Interviewer: The target is an M48 family metallopeptidase from Clostridium, with this sequence: MSLQQLQSNLLFLGKDYEVVQIIYNDDKIKIFIRGKNIEIYIPKIIKKVDYKYLIWGKLKIWYREMCRDIIEEKLNNYCRILNVKYNNFRIKDQKTRWGSCSSKNNLNFNWRIIMAPEWVLDYIIVHELCHLIHFNHSKDFWNEVRKYIPNYEEAILWLKVNGYKLMSIN

The starting minibinder is: SIEKVLKKILDSGDEEKSKKAKEIVAKFKKKMAKTAKESAKIFGISGSESVLEDLPESRKLYEEDILDQLKELAGDDDFDDLF

Computed backbone of the complex, before any changes:
């Protein structure tokens, strides 16, 4: 069981990182991206037991922290570029959508979008920000998206072809 | 809370949504039980809480995810959806 997870890869910004477990002499689990690997530092004392749920719990925290930090940074940049403001944003676990914008200007993003290529993530963020200007998917809405993501149709296609794989990840 | 949204779905009379909601909660409970079993073994070996310090936060995130999924199932989100 744990050997199969030792051989698994993890997606981050569209790249497939090899998971490398590193046994070390400390008392905390740590996760880093280094080169083409996601390195998981495992305390020596626990290596002799099944620890997969502990690792997955730490990965869940790590994915959410990375997702929140990157989306917040991109929102700050794109809000300046588009000259818009949003009320609040949240990272959610939803099975039917990548993002949304409420009538009260609250933004929601599926945590799984951190696994998509960065240019697809950029499209998703700009898409939701454009709803602050145009509520419906009118011609004006898509013209607004095109100003900032000229090839946005490619991102839509990528999500159609690959999105189901991301949505299946717990 | 998970219990509140689950009760709302079960009380709705929608059998398909009720079945799906029960499956979501059952999977969550099973994962939490396996996590608890694993953490008890780790604590028994190490005698240390440091390795387990992230469990409360990870459990909270699992709970938030299940709540998000149940709210989506119930149609009880707080946003306008333009899929």
């Amino acid at each position: 069981m744990s050997l199969q997870q030792l051989q698994s890869n993890l997606l981050f910004l569209g790249k497939d990182y090899e998971v490398v477990q590193i046994i070390y002499n400390d008392d905390k689990i740590k996760i880093f991206i280094r080169g083409k690997n996601i390195e998981i530092y495992i305390p020596k004392i626990i290596k002799k037991v099944d620890y997969k749920y502990l690792i997955w719990g730490k990965l869940k925290i790590w994915y959410r922290e990375m997702c929140r930090d990157i989306i917040e940074e991109k929102l700050n940049n794109y809000c300046r570029i588009l000259n818009v403001k949003y009320n609040n944003f949240r990272i959610k676990d939803q099975k039917t959508r990548w993002g949304s914008c409420s009538s009260k200007n609250n933004l929601n993003f599926n945590w799984r979008i951190i696994m998509a290529p960065e240019w697809v993530l950029d499209y998703i963020i700009v898409h939701e920000l454009c709803h602050l200007i145009h509520f419906n998917h009118s011609k004006d809405f898509w013209n607004e998206v095109r100003k900032y993501i000229p090839n946005y149709e490619e991102a839509i296609l990528w999500l159609k072809v690959n999105g189901y794989k991301l949505m299946s990840i717990n | 809370s998970i219990e509140k949204v689950l009760k709302k779905i079960l009380d709705s009379g929608d059998e398909e949504k009720s079945k799906k909601a029960k499956e979501i909660v059952a999977k969550f409970k099973k994962k939490m039980a396996k996590t608890a079993k694993e953490s008890a073994k780790i604590f028994g070996i190490s005698g240390s809480e440091s390795v387990l310090e992230d469990l409360p936060e990870s459990r909270k995130l699992y709970e938030e995810d299940i709540l998000d999924q149940l709210k989506e199932l119930a149609g009880d989100d707080d946003f306008d959806d333009l899929f």

Every structure and binding effect we discuss is computed, not measured.

The first design makes the binder mutations Glu38→His + Glu72→Val + Phe79→Tyr. What happens?

Designer: Predicted binding is much weaker, so the starting design remains our reference, the best so far. There, the binder's Glu38 hydrogen-bonds to the target backbone from Tyr51 to Leu54, Glu72 does likewise at target Lys95 and Thr96, and Phe79 makes no lasting contact. The mutant cannot be placed reliably on the target. Losing the glutamates is a plausible cause, though the mutations aren't separated.

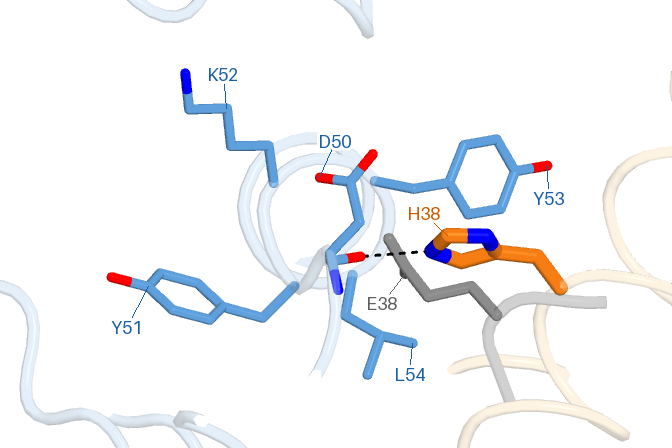
Glu38→His beside target Asp50 to Leu54, with the old side chain gray, the new one orange and target residues blue. These views use one predicted model apiece and draw its polar contacts as dashes; the text counts only contacts that most of the models share.

Interviewer: What about Asp54→Trp + Leu55→Glu + Tyr62→His, in the binder's third helix?

Designer: This gives much weaker predicted binding. Tryptophan spreads across target Ile29, Leu54, Gly57, Lys58 and Ile61, but gives up aspartate's salt bridge to Lys58. The binder's Glu55 loses leucine's contact with target Leu54, and His62 only grazes target Lys60, which tyrosine rested against. The added packing apparently cannot cover those losses.

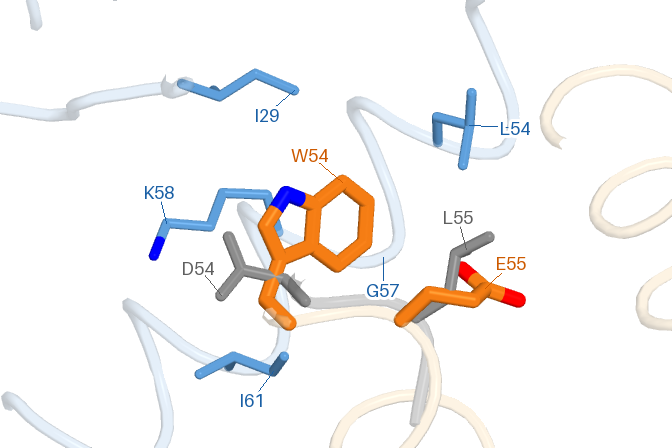
Asp54→Trp + Leu55→Glu with target Ile29, Leu54, Gly57, Lys58 and Ile61.

Interviewer: And Gln69→Asn, further along that helix?

Designer: Predicted binding is stronger, and this becomes the reference. Glutamine hydrogen-bonds to the side chain of target Asp93. Asparagine keeps that bond and adds one to the same residue's backbone. Being a carbon shorter probably puts its amide in a better place to reach both.

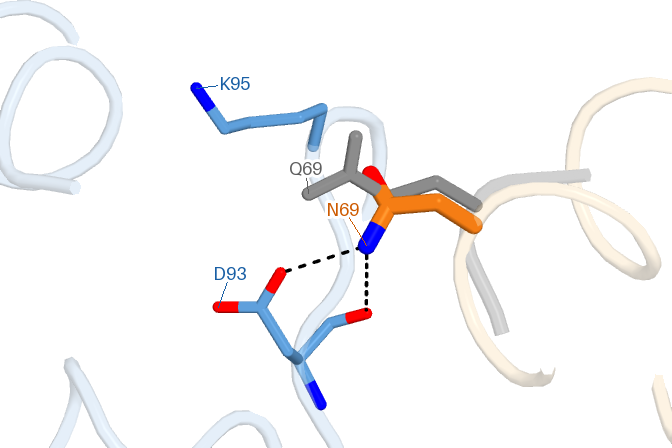
Gln69→Asn with target Asp93 and Lys95.

Interviewer: How does Glu72→Ile fare, in the same helix?

Designer: It makes predicted binding much weaker. Isoleucine lies against target Gln94 and Arg97, but a hydrocarbon side chain cannot replace glutamate's hydrogen bonds to the target's Lys95 and Thr96. The binder also shifts, and its distant Glu38 loses a bond to the backbone of target Lys52. That suggests Glu72 helps position the whole binder.

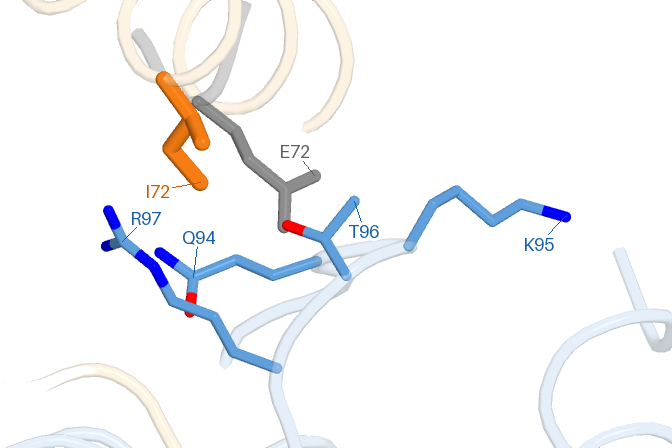
Glu72→Ile with target Gln94, Lys95, Thr96 and Arg97.

Interviewer: What comes of Lys31→Glu + Tyr62→Phe + Asp68→Gly?

Designer: Binding is predicted to be much weaker, with no dependable arrangement of the complex. In the reference, the binder's Lys31 and Tyr62 only brush the target, while Asp68 rests on target Lys92 and bonds to the backbone of Asp93. Glycine removes that side chain and tends to destabilize helices, making it a suspect, although any of the mutations could contribute.

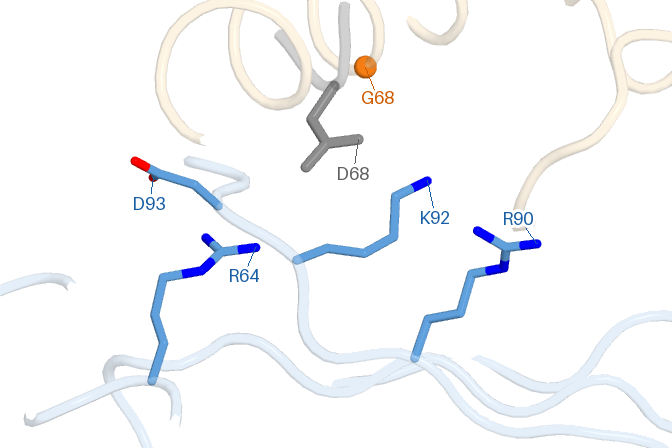
Asp68→Gly with target Arg64, Arg90, Lys92 and Asp93.

Interviewer: What does Glu72→Tyr do?

Designer: The prediction is much weaker binding, and the binder's placement is too uncertain to describe new contacts. Tyrosine can hydrogen-bond, but its bulky, neutral ring is probably a poor substitute for a carboxylate against the target loop at Lys95 and Thr96.

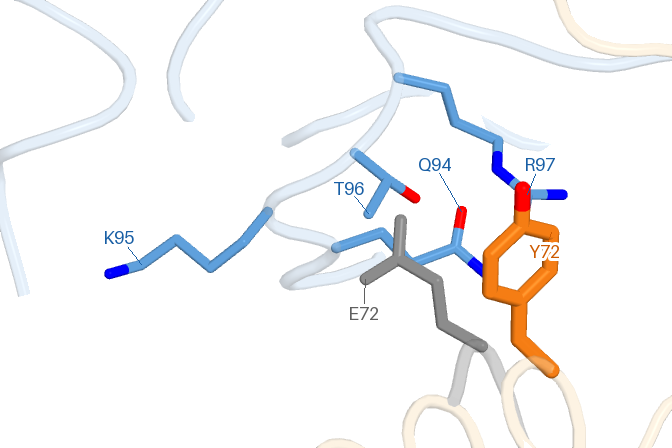
Glu72→Tyr beside the target loop from Gln94 to Arg97.

Interviewer: And Ile42→Glu, in the binder's second helix?

Designer: Predicted binding becomes much weaker. Isoleucine sits against target Ile46 and Val49, whereas the mutant yields no trustworthy pose. The likely problem is putting a charge on a hydrophobic patch, where it would shed water with little compensation.

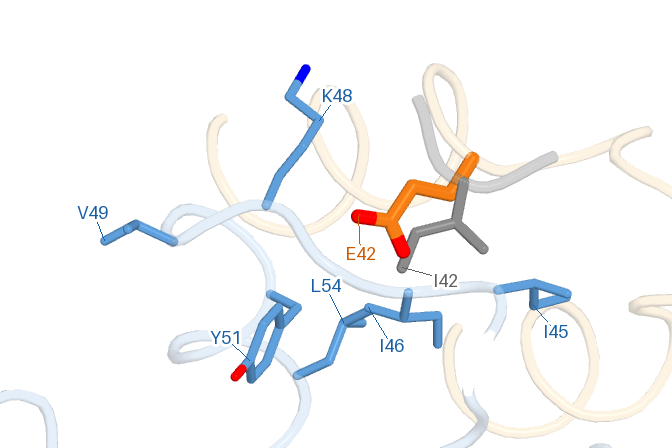
Ile42→Glu with target Ile45, Ile46, Val49 and Leu54.

Interviewer: How about Phe28→His + Glu72→Asp + Leu82→Trp?

Designer: Much weaker binding is predicted, despite added contacts. Leu82, in a binder loop, has no regular partner, while tryptophan there reaches target Trp98, Tyr123, Ile124 and His127 and hydrogen-bonds to Gly99 and Glu128. The binder's Asp72 keeps the bonds to target Lys95 and Thr96 and pairs with Arg97; binder position 28 stays marginal. However, the pose moves, and binder Glu38 loses its contacts with target Tyr51 and Lys52. A new patch may not repay disturbing an existing one, though the contacts don't settle the cause.

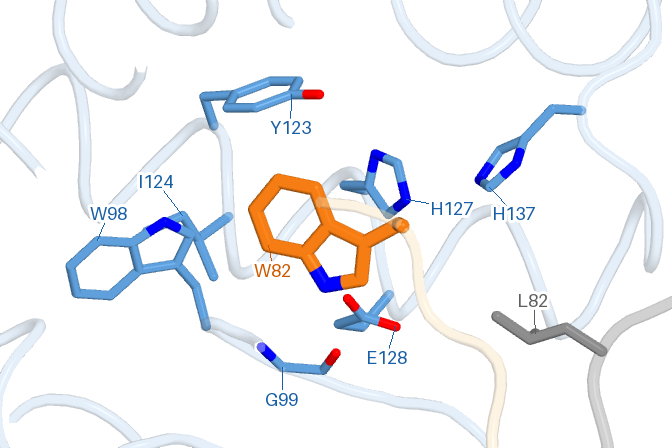
Leu82→Trp, with the old binder laid onto the new pose, near target Trp98, Gly99, Tyr123, Ile124, His127 and Glu128.

Interviewer: What happens with Asn69→Asp?

Designer: It leaves predicted binding much weaker. The shape hardly changes, but the hydrogen bonds to target Asp93 disappear and the binder shifts. Aspartate lacks asparagine's hydrogen-bond donor and brings a negative charge toward another aspartate, so this site seems to need a neutral amide.

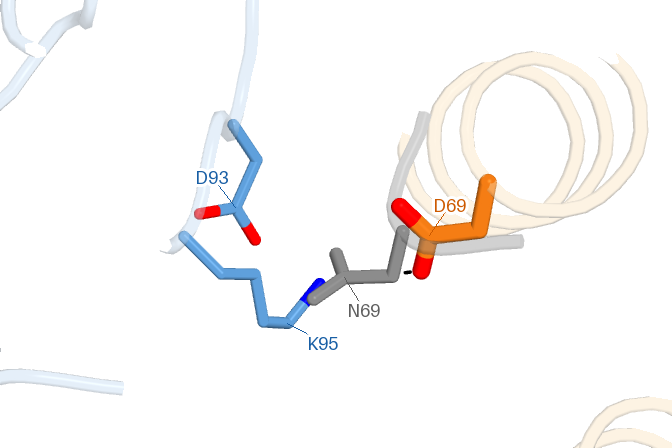
Asn69→Asp with target Asp93 and Lys95.

Interviewer: And Ser58→Val, in the third helix?

Designer: Stronger predicted binding makes this the new reference, with Asn69 retained. Serine has no consistent target contact, whereas valine settles against target Gly57 and Lys58. Nearby, binder Leu61 regains contact with target Arg64. Glycine leaves room on a helix surface, and a nonpolar side chain plausibly fills it better than serine.

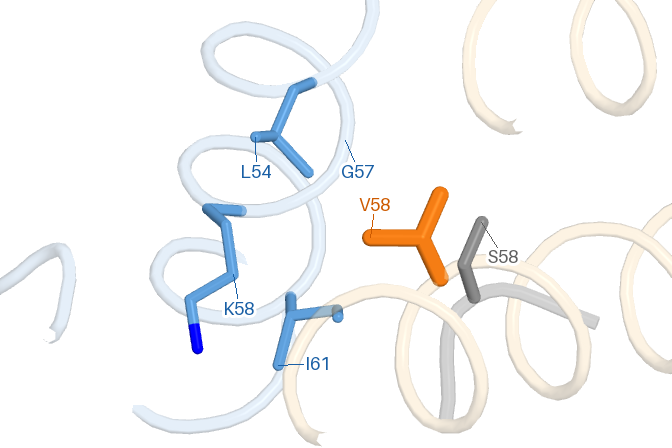
Ser58→Val with target Leu54, Gly57, Lys58 and Ile61.

Interviewer: What about Val25→Ile + Ile45→Leu + Pro56→Ala?

Designer: Predicted binding is stronger, and all three enter the reference. The contacts explain little: binder positions 25 and 56 have no steady partner before or after, and Leu45 touches the target's Ile45 just as its predecessor does. Alanine and leucine favor helices more than proline and isoleucine, so the binder may hold its shape better, but no single mutation can take the credit.

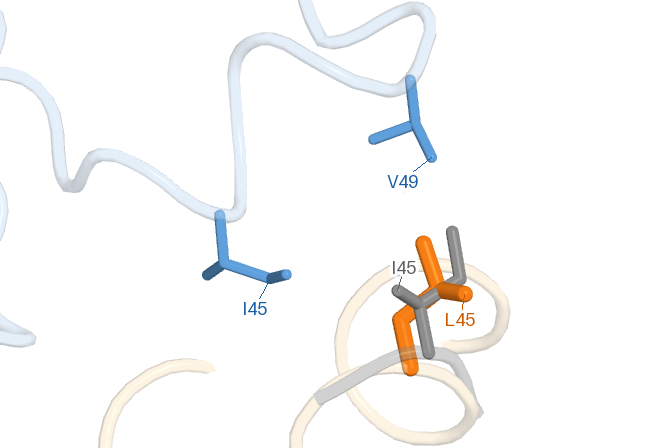
Binder Ile45→Leu with the target's Ile45 and Val49.

Interviewer: How does Val58→Tyr compare?

Designer: Predicted binding is about the same, so valine stays. Valine touches target Gly57; tyrosine also reaches target Leu54 and Lys58 and hydrogen-bonds to the Leu54 backbone. There seems to be room for a larger residue, with no net benefit from the extra contact.

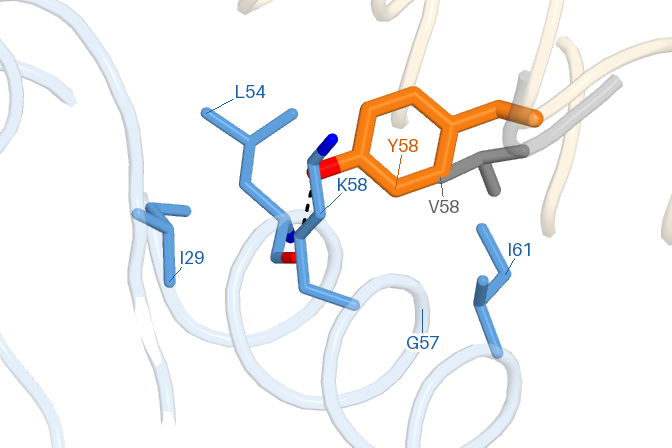
Val58→Tyr with target Ile29, Leu54, Gly57, Lys58 and Ile61.

Interviewer: And Glu53→Asp + Val58→Ile + Leu61→Phe?

Designer: Together they make predicted binding much weaker. The shorter Asp53 loses the salt bridge to target Lys28. Ile58 adds contact with target Leu54, and Phe61 keeps leucine's target partners, Lys60, Ile61 and Arg64. Elsewhere, binder Glu38 loses its hold on target Tyr51 and Lys52. The missing salt bridge, the added bulk or both could be responsible.

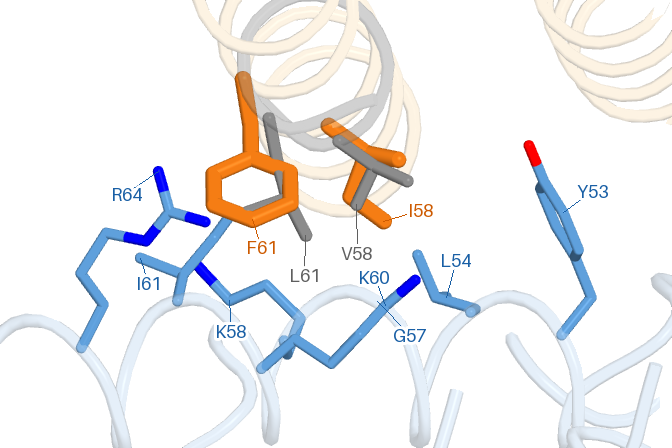
Val58→Ile + Leu61→Phe with target Leu54, Gly57, Lys60, Ile61 and Arg64.

Interviewer: What follows from Lys31→Glu + Ala36→Phe + Lys37→Ser, in the second helix?

Designer: Binding is predicted to be weaker. Lys31 sits near the like-charged target Lys60, but also bonds to the backbone of target Asn170. Glutamate does neither and merely skims target Leu3. Phe36 reaches target Tyr53, which alanine doesn't, while binder position 37 remains unengaged. The pose shifts and binder Lys34 leaves Tyr53, so the new contacts seem to displace existing ones.

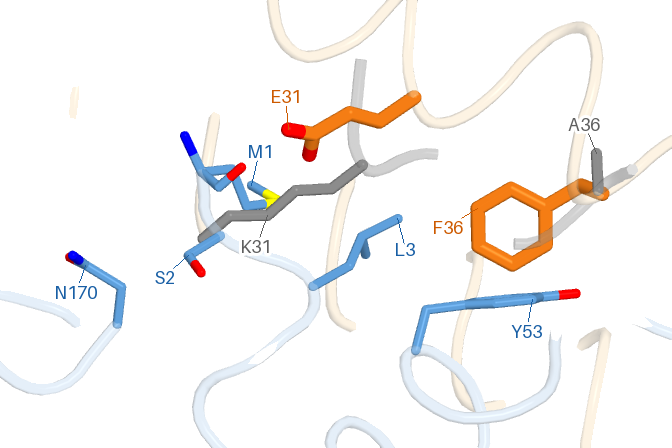
Lys31→Glu + Ala36→Phe with target Leu3, Tyr53 and Asn170.

Interviewer: What does Glu72→Asp do by itself?

Designer: It gives weaker predicted binding. Aspartate bonds to the side chain of target Thr96 and forms a salt bridge with Arg97, but loses glutamate's bonds to the target backbone at Lys95 and Thr96. It keeps those in the earlier combination, where the binder shifts, so it may be too short to make them from this pose.

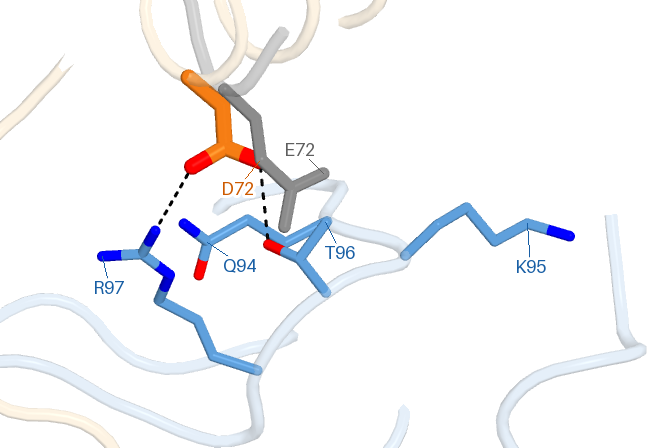
Glu72→Asp with target Gln94, Lys95, Thr96 and Arg97.

Interviewer: And Asp80→Glu, in the binder's terminal loop?

Designer: Predicted binding is essentially unchanged, and the reference stands. Aspartate has no stable contact, and glutamate only brushes target Cys101, Ser102 and Ser103, probably too lightly to matter.

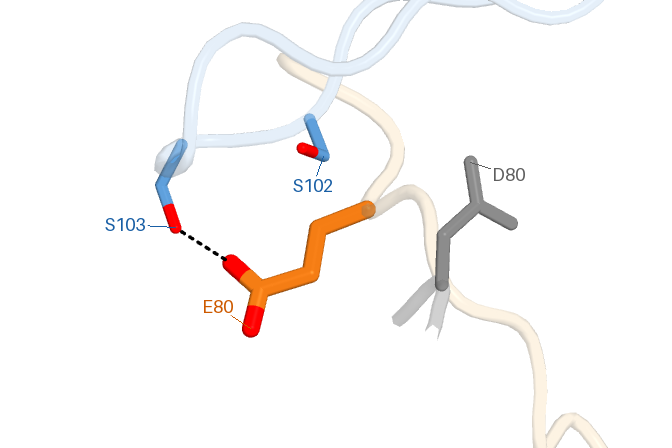
Asp80→Glu, with the old binder laid onto the new pose, near target Ser102 and Ser103.

Interviewer: How does Glu72→Asn turn out?

Designer: Predicted binding is weaker. Asparagine hydrogen-bonds to target Thr96 and Arg97, but lacks glutamate's backbone bonds and its packing against target Gln94. Like aspartate, it seems to preserve part of the polar attachment, which may be why each alone costs less than isoleucine or tyrosine.

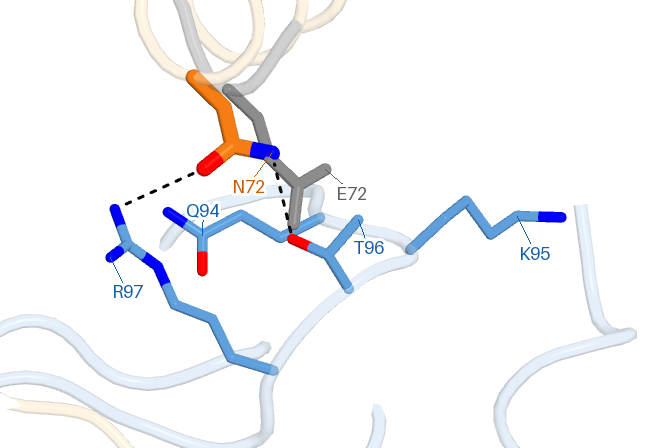
Glu72→Asn beside target Gln94 to Arg97.

Interviewer: What about Ile42→Val?

Designer: Predicted binding holds about level, so isoleucine stays. Valine keeps the contacts with target Ile46 and Val49 and also touches target Ile45. Set beside the glutamate result, this suggests that hydrophobic character matters more here than exact size.

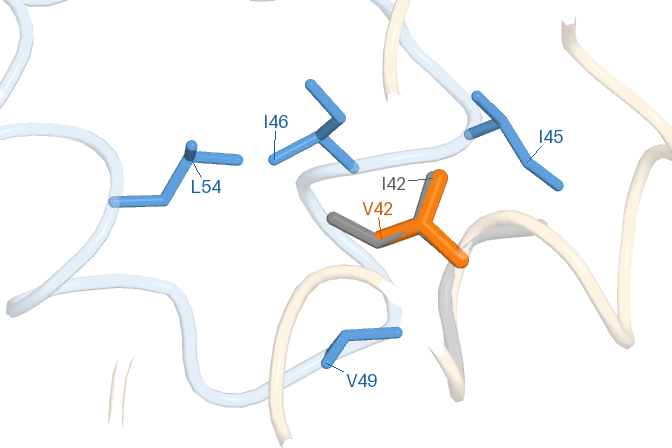
Ile42→Val with target Ile45, Ile46, Val49 and Leu54.

Interviewer: Which design is best overall?

Designer: The one carrying Val25→Ile + Ile45→Leu + Pro56→Ala + Ser58→Val + Gln69→Asn. Its predicted binding is much stronger than the starting design's, and its interface is modelled with confidence. Its sequence is: SIEKVLKKILDSGDEEKSKKAKEIIAKFKKKMAKTAKESAKIFGLSGSESVLEDLAEVRKLYEEDILDNLKELAGDDDFDDLF

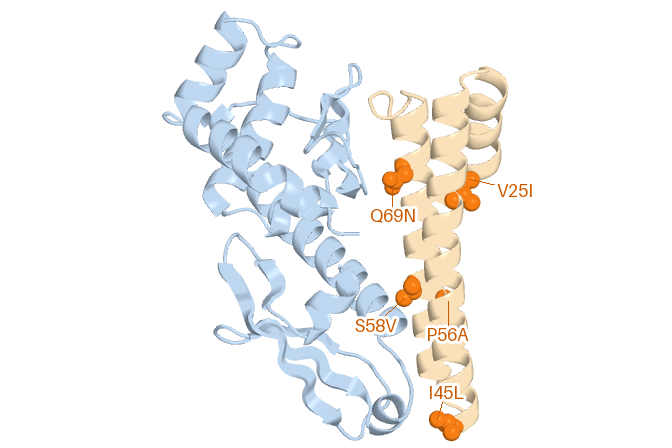
The whole final complex, with the target pale blue, the binder pale orange and side chains that differ from the start as orange spheres.

Interviewer: So what does this target want from a binder?

Designer: The predictions favor well-placed hydrogen bonds to the target loop from Asp93 to Thr96. On the binder, that means glutamate at 72, preferred over every replacement tried, and asparagine at 69. The binder's Asp68 also bonds to that loop's backbone, and its Glu38 holds the target backbone from Lys52 to Leu54. Both look worth keeping, though they are only changed alongside other mutations.

The predictions also favor nonpolar packing along the target's helices: isoleucine or valine at binder position 42 against target Ile46 and Val49, and valine at 58 over target Gly57, where tyrosine does about as well. The best design also sets its Leu45 against target Ile45 and its Leu61 against target Ile61. Around these, the binder's acidic Glu53, Asp54, Glu57 and Asp65 pair with the target's basic Lys28, Lys58, Lys60 and Arg64. Helix-friendly residues away from the interface may help too.

They disfavor negative charge at binder positions 42 and 69, and shorter, hydrophobic or aromatic side chains at 72. Combinations that add bulky contacts while giving up existing salt bridges or backbone hydrogen bonds also have weaker predicted binding, so preserving those polar attachments appears to matter more than covering extra surface.